How does a small protein grip a surface that is part exposed backbone, part grease and part charge? The site on this target, a HIRAN domain-containing protein from Amphimedon queenslandica, offers a strand edge with hydrogen-bonding groups to satisfy, beside leucine-rich helices bordered by charged side chains. The binder is a 67-residue minibinder.

Target sequence: MIEVSSCIRGLHVYKEIWEPCICEELVCSRQLNNPHDCYAVAVCKTGTTVGHVPKILSRLCWLFLNKSGTEIKCFVTGTRRYSSDWLKVVLRYHAGLSLLEELLNKLLKLLLI

Starting binder: QEIKKIDLDKGSEKVIKILELFFEFEQNGLSSIDRKRKIRQFKLITDEQKEKVIEVFEEFFKLAKLQ

A model of the two together, with the target as the first chain:
Amino acid sequence: MIEVSSCIRGLHVYKEIWEPCICEELVCSRQLNNPHDCYAVAVCKTGTTVGHVPKILSRLCWLFLNKSGTEIKCFVTGTRRYSSDWLKVVLRYHAGLSLLEELLNKLLKLLLI
Amino acid sequence: QEIKKIDLDKGSEKVIKILELFFEFEQNGLSSIDRKRKIRQFKLITDEQKEKVIEVFEEFFKLAKLQ
């Protein structure tokens, strides 16, 4: 299981339809035909977009979701009431987990020490 | 199951970009020669690191060929 801690983008745009709750589960979905970002990945609650994956992760998530049988879920770990920028998103990879985990461990050892 | 946590604010950009390359190579079906060439052109890491990344990628793509 791979987890990445990150923020969610666009909270101010969706504040009228979504108030984040700790441990709330969300699903990542590729946005096709986004004229501002061809690798945009939406964060969705029951099919409704409530934010976006940050730009640093967006392309990686998009490419991963392009593989068949893959899924990225996000879990809320913090809320805006303490900080407008403190909503953490935990990403989990379900398909090919052992292969991706082994690759990531080797790359982390080589590149981050 | 084990959970691996990644901190994105400590140079993780290099790892993220290398993972992007891996999925691109896999999805485009690149040859070993083309994969090595593209990794050697990657600008975010040292030449020593490039050769080690090539070694890791070639190991993983060899395993995929054994199916």
């Amino acid at each position: 299981m791979i987890e990445v801690s990150s923020c969610i983008r666009g909270l101010h745009v969706y504040k009228e339809i979504w108030e984040p709750c700790i441990c709330e589960e969300l699903v990542c979905s590729r946005q096709l035909n986004n004229p501002h970002d061809c690798y945009a990945v939406a964060v969705c609650k029951t099919g409704t977009t409530v934010g976006h994956v940050p730009k640093i992760l967006s392309r990686l998530c998009w490419l991963f979701l392009n593989k068949s049988g893959t899924e990225i879920k996000c879990f809320v770990t913090g809320t805006r009431r303490y900080s407008s920028d403190w909503l953490k998103v935990v990403l989990r990879y379900h398909a090919g987990l052992s292969l991706l985990e082994e690759l990531l461990n080797k790359l982390l050892k080589l590149l981050l020490i | 199951q084990e959970i691996k946590k990644i901190d994105l604010d400590k140079g993780s950009e290099k790892v993220i970009k290398i993972l992007e390359l891996f999925f691109e190579f896999e999805q485009n079906g690149l040859s070993s020669i083309d994969r090595k060439r593209k990794i050697r052109q990657f600008k975010l890491i040292t030449d020593e690191q490039k050769e080690k990344v090539i070694e890791v990628f070639e190991e993983f793509f060899k395993l995929a060929k054994l199916q």

Every structure and outcome here is a computed prediction, with nothing measured at the bench. At the start, the binder's first strand pairs with target residues M1 to E3, its first helix lies across target L60, L63, L103 and L107, and its third helix runs alongside target L99 to L111. Each variant mutates the incumbent, the best binder so far, and is compared with it.

What happens with K4R in the binder's strand and F60N in its third helix?

Result: Predicted affinity is about unchanged, and the starting design stays. R4 keeps the backbone hydrogen bond to target M1 but loses the one to E3 and the packing on E101. N60 retains target L103 while letting go of L99 and E102. These losses appear tolerable, or are offset by new contacts from the first helix.

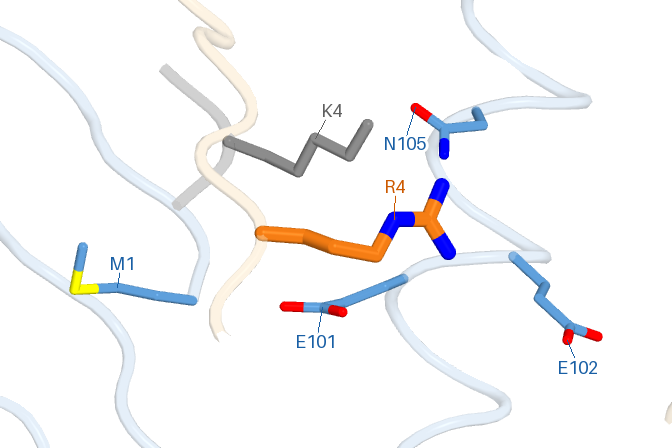
K4R near target M1 and E101, with the old binder laid onto the new pose; old side chains are gray, new ones orange and target residues blue. These views use one predicted model apiece and draw its polar contacts as dashes; the text goes by what most predictions agree on, which may be fewer bonds.

What about K5P in the strand, with L8A in the following loop?

Result: The pair is expected to leave affinity much the same and is not adopted. Binder position 5 only grazes target E3 either way. A8 gives up packing on target V4, keeps L57 and adds a backbone hydrogen bond to S5. Strand pairing grows at that end while binder K4 loses its bond to target M1, perhaps an even trade.

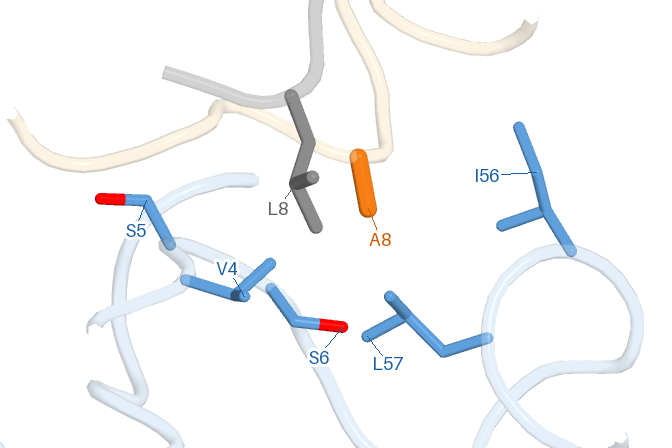
L8A beside target V4, S5 and L57.

How does the binder fare with K4A in the strand and F22Y in the first helix?

Result: This variant is predicted to boost binding and becomes the incumbent. A4 keeps both backbone hydrogen bonds and the contact with target E101, and adds packing on L104. Binder I6 gains a backbone bond to target S5, so a small side chain may let the strand settle closer. Y22 rests on target L103 as phenylalanine did. Neither mutation can be credited alone.

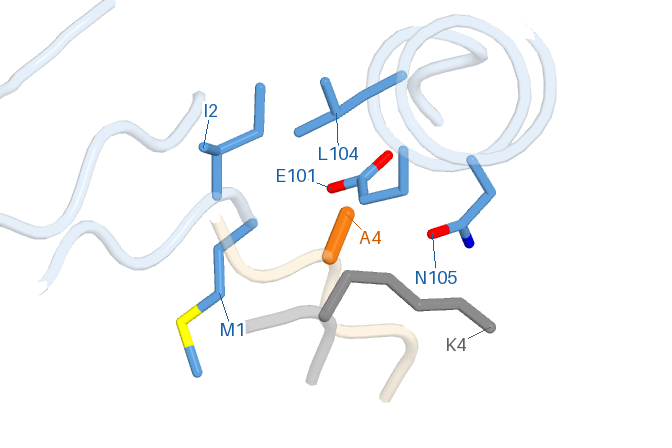
K4A among target M1, E101 and L104.

What follows from A4I together with F60H?

Result: Predicted affinity decreases. I4 makes the same contacts as alanine, but binder I6 leaves target L104, as though the branched side chain props the strand away. The smaller, more polar H60 keeps target L99 and L103 but loses E102 and K106. Since asparagine was tolerated at 60, suspicion leans toward I4.

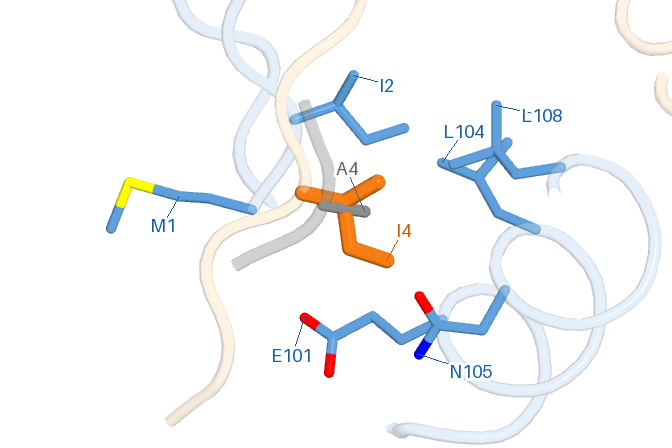
A4I near target M1, E101 and L104.

And Q1M at the binder's tip, with Q27P in the first helix?

Result: These mutations are expected to reduce affinity. Position 1 goes from brushing the target to having no steady contact. Binder Q27 hydrogen-bonds to target N66 and the backbone of L63, whereas proline merely grazes N66. Its ring cannot make those bonds and tends to disrupt helices, a plausible cause, although the binder also loses backbone bonds to target M1 and S5.

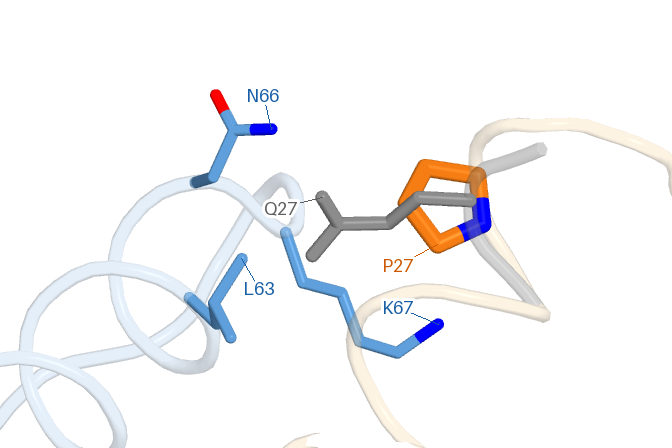
Q27P beside target L63, N66 and K67.

What do E2T, just before the strand, and E26D, in the first helix, do?

Result: Predicted affinity decreases sharply. T2 keeps the backbone bond to target M1 but no longer packs on E101. D26 still forms a salt bridge with target K67. Its shorter reach might strain that pairing, and binder I6 and L8 lose contact with target I2 and I56 respectively, but the contacts do not readily explain so large a drop.

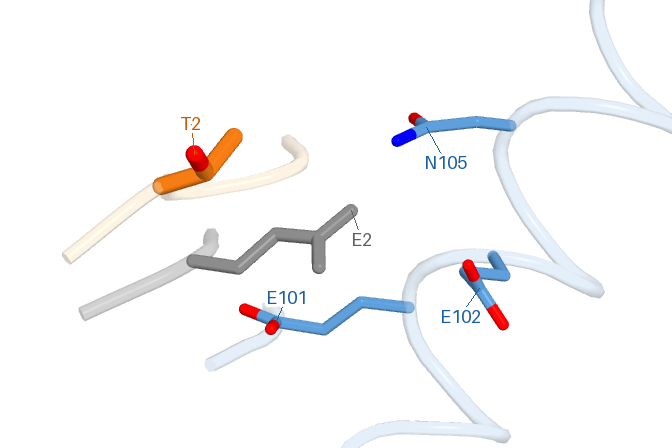
E2T near target E101, E102 and N105.

What if the binder takes both E2I and A4I?

Result: The combination is predicted to diminish binding. Like threonine, isoleucine at position 2 retains the bond to target M1 and loses E101. Binder I4 keeps alanine's contacts and also reaches target I2, while binder K5 leaves target E3. Extra hydrophobic bulk here brings no evident net reward.

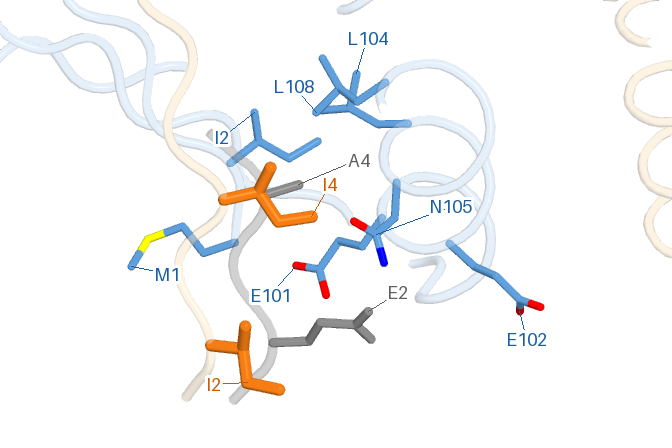
A4I and E2I near target M1, I2, E101 and L104.

How do K10A in the loop and I16N in the first helix play out?

Result: Predicted affinity decreases greatly, and the binder can no longer be placed with confidence. Binder K10 only skims target L112, whereas I16 sits against target I56, L57 and L60. A polar amide in that oily patch is the likelier cause, though there are no reliable new contacts to inspect.

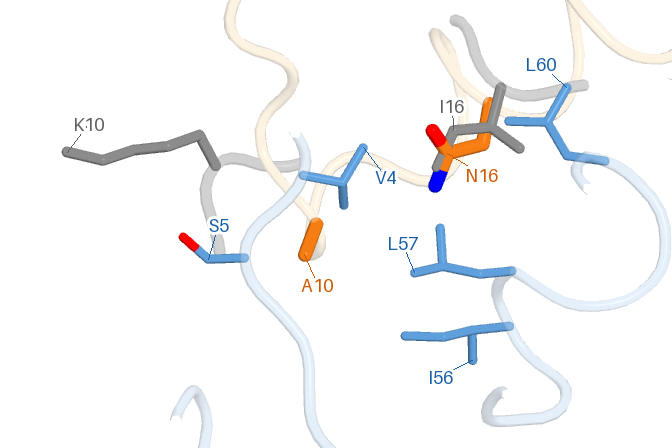
I16N and K10A, with target I56, L57 and L60.

What comes of I16F, paired with V56E in the third helix?

Result: This variant is expected to reduce affinity substantially. F16 keeps target L57 and L60 but exchanges I56 for V4, and binder A4 loses target L104. The ring may be too large for the space. E56 turns valine's glancing contacts into packing and a salt bridge with target K106, which does not rescue the pair.

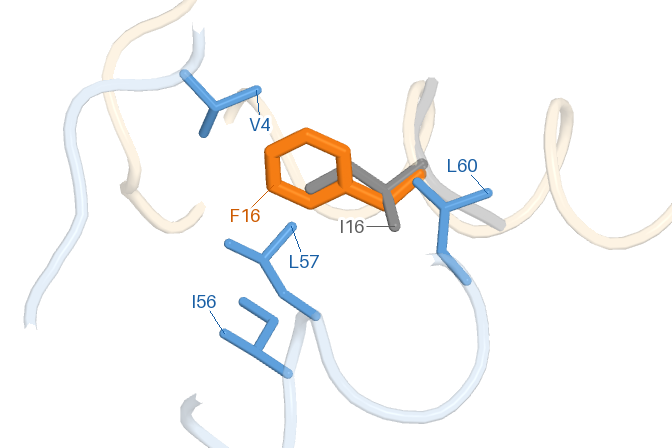
I16F among target V4, I56, L57 and L60.

What about A4I with K14E in the first helix?

Result: Predicted affinity decreases. I4 adds target N105 to alanine's contacts, while binder I6 loses its bond to target S5. Binder K14 packs on target L111 and donates a hydrogen bond to its backbone; glutamate cannot donate that bond and finds no lasting contact. A4I is never tried alone, but every variant carrying it falls behind.

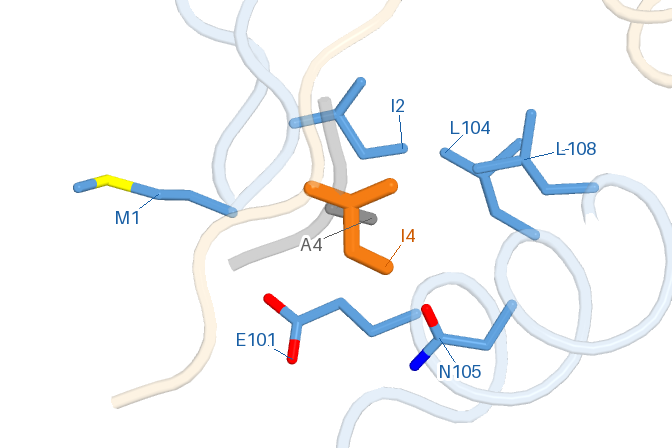
A4I beside target E101, L104 and N105.

What is the effect of D9P in the loop and Y22N in the first helix?

Result: The pair is predicted to diminish binding. Binder D9 hydrogen-bonds to target S84, while proline only brushes L108. N22 still touches target L103 but offers the leucine far less nonpolar surface than a ring does. Either change could be responsible.

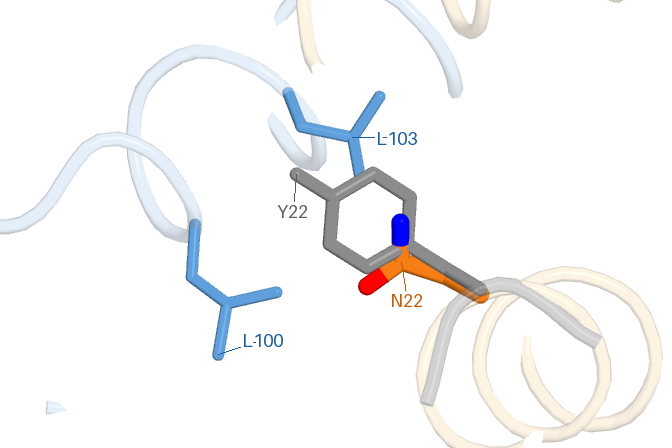
Y22N next to target L100 and L103.

How does the first helix respond to K14L and E26K?

Result: Predicted affinity decreases steeply. L14 keeps the packing on target L111 without the hydrogen bond. K26 loses the salt bridge to target K67 and has no stable contact, as would be expected when one positive charge faces another. Binder E2 also detaches from target M1, so the damage extends beyond the mutated sites.

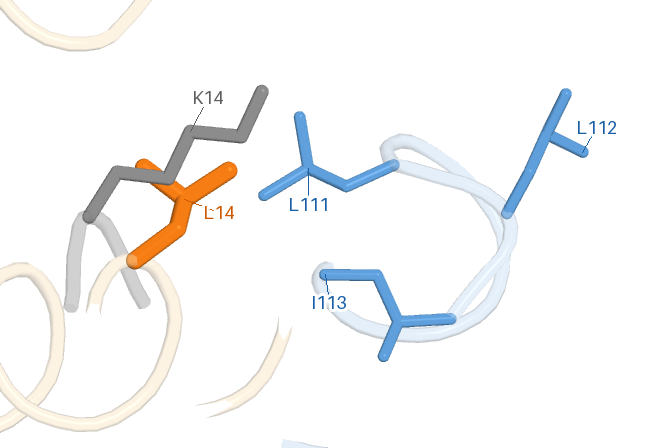
K14L near target L111, L112 and I113.

What happens with I18L and F23L in that same helix?

Result: Together they are expected to enhance affinity, and they join K4A and F22Y in the incumbent. L18 keeps target L107 and releases L111. Where binder F23 touches target L60, L63, F64, K67 and L100, leucine keeps only L63 and F64. Meanwhile binder L19 gains target L100, and binder F57 gains target L103. Trimming the ring may let neighbors seat better, though the two mutations cannot be separated.

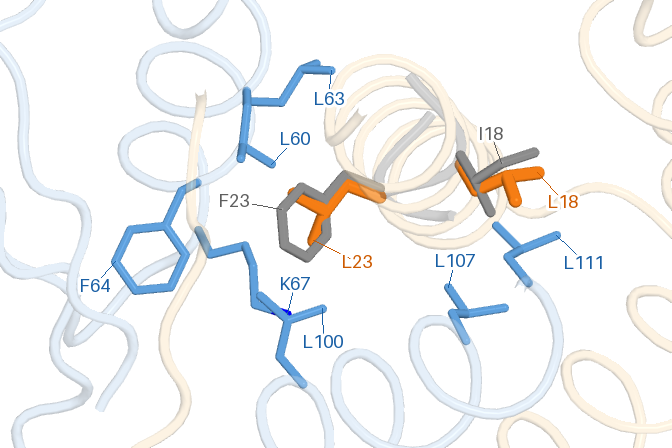
F23L and I18L, with target L63, F64, L100, L107 and L111.

What do K5E in the strand and L19Y in the first helix bring?

Result: They are predicted to diminish binding markedly. Binder position 5 remains peripheral, though it now puts an acid near target E3. Y19 keeps leucine's contacts with target L60, L100, L103 and L104, adding I2 and a hydrogen bond to the backbone of L100. Yet binder E2 loses its bond to target M1 and L18 leaves target L107, suggesting that the ring crowds the center of the interface.

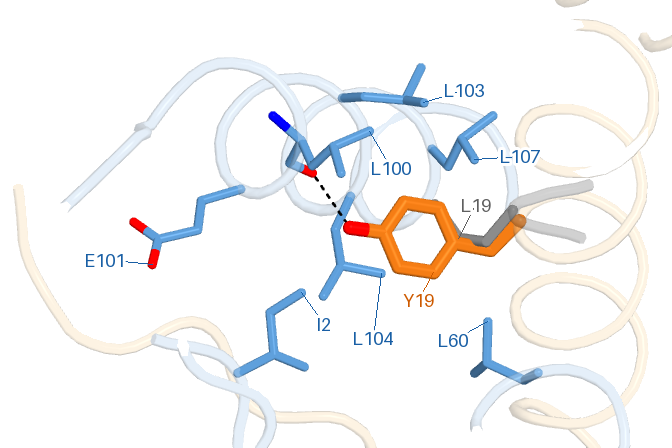
L19Y among target I2, L60, L100, L103 and L104.

And K5N with E20Y in the first helix?

Result: Predicted affinity decreases by a wide margin. N5 loses lysine's light contacts. Y20 still packs on target R59 and L60 but gives up L63 and the salt bridge to R59. The whole binder shifts, and its I3 leaves target M1 and E3. Losing the charge pair plausibly contributes, though K5N may share the blame.

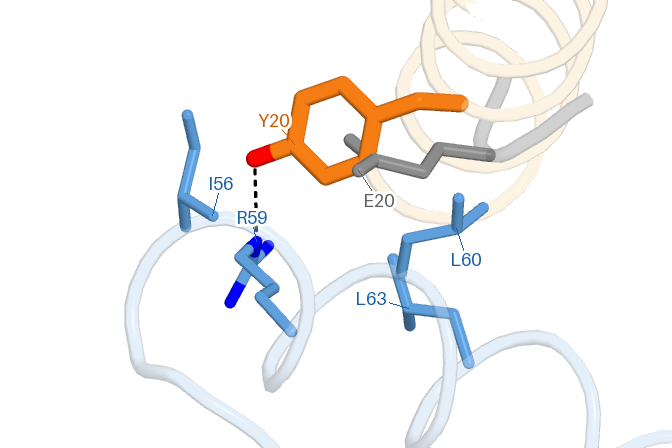
E20Y beside target R59, L60 and L63.

What if K5N comes with L23V?

Result: This pair is expected to reduce affinity considerably. N5 just skims target E3 and L108. V23 keeps target L63 but trades F64 for L100, which binder L19 loses. Valine may be too short, and it suits helices less well than leucine. Still, every variant putting glutamate or asparagine at 5 fares badly, whereas proline was tolerated, so the cause stays open.

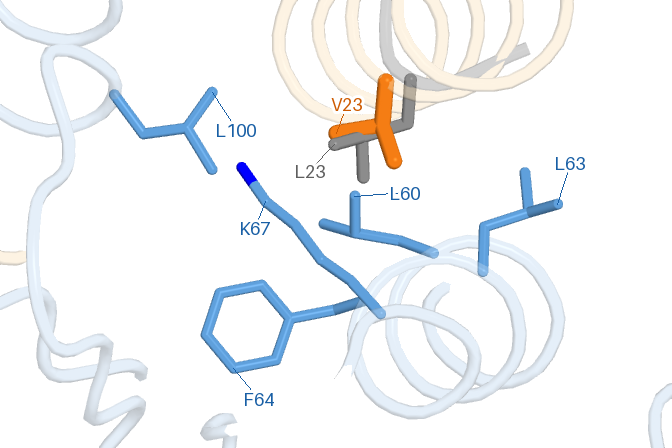
L23V among target L63, F64 and L100.

How do I6L in the strand and Y22K in the first helix compare with the incumbent?

Result: Predicted affinity decreases. L6 keeps target V4 and the bond to E3, and adds a backbone bond to S5, but loses packing on I2 and L104. K22 still touches target L103 while bringing a positive charge close to K67. Poorer packing and repulsion are both reasonable explanations.

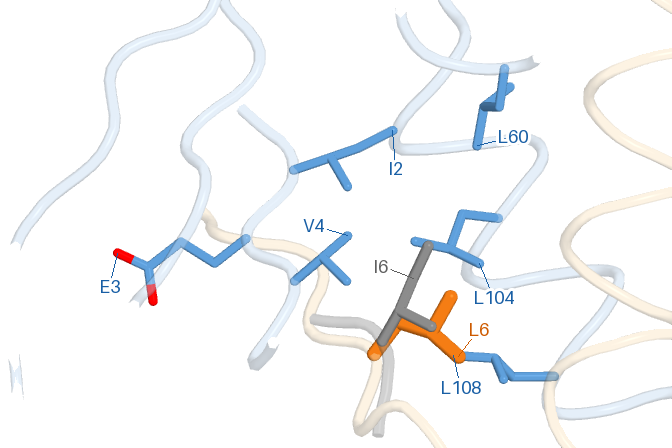
I6L near target I2, E3, V4 and L104.

What comes of G11I in the loop and Q49L in the third helix?

Result: The variant is predicted to diminish binding strongly. I11 packs on target V4, where glycine only grazed I113, and L49 loses glutamine's contacts with target L110 and L111. The binder shifts, pulling its A4 and I6 off target L104. The loop may need glycine's flexibility, but that mutation is not isolated.

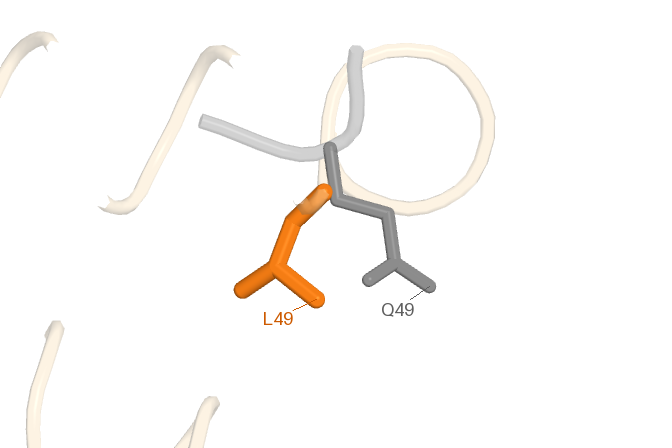
Q49L, with the old binder laid onto the new pose and no target residue near enough to draw.

The best design overall carries K4A, I18L, F22Y and F23L. Its predicted affinity is far higher than the starting binder's, and its interface is modelled with confidence.

Final binder: QEIAKIDLDKGSEKVIKLLELYLEFEQNGLSSIDRKRKIRQFKLITDEQKEKVIEVFEEFFKLAKLQ

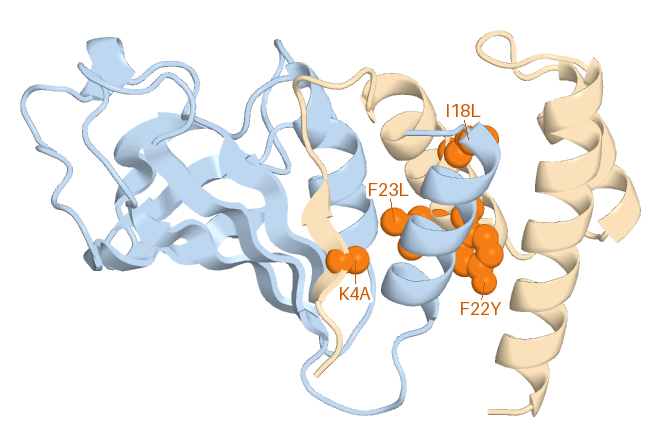
The final complex, with the target pale blue, the binder pale orange and side chains that differ from the start as orange spheres.

So what does this target want? Mutations come in pairs, so single-position lessons are inferences. The predictions favor a binder strand that pairs with target M1 and E3, with a small alanine at position 4 and isoleucine at 6 reaching target I2, V4 and L104. On the first helix they favor medium-sized aliphatic side chains: binder I16 on target I56 and L60, L18 on target L107, L19 amid the target's leucines, and L23 on target L63 and F64. An aromatic ring at binder 22 covers target L103, helped by F57 from the third helix, while position 60 seems more forgiving.

Around this core, the predictions favor binder glutamates at 20 and 26, facing target R59 and K67, and binder Q27 hydrogen-bonding to target N66. Binder E2, K5, G11, K14 and Q49 are safest left in place. They disfavor isoleucine at binder 4, large rings at 16 or 19, a polar residue at 16, proline at 27 and lysine near target K67. A close fit appears to matter more than added bulk or extra contacts.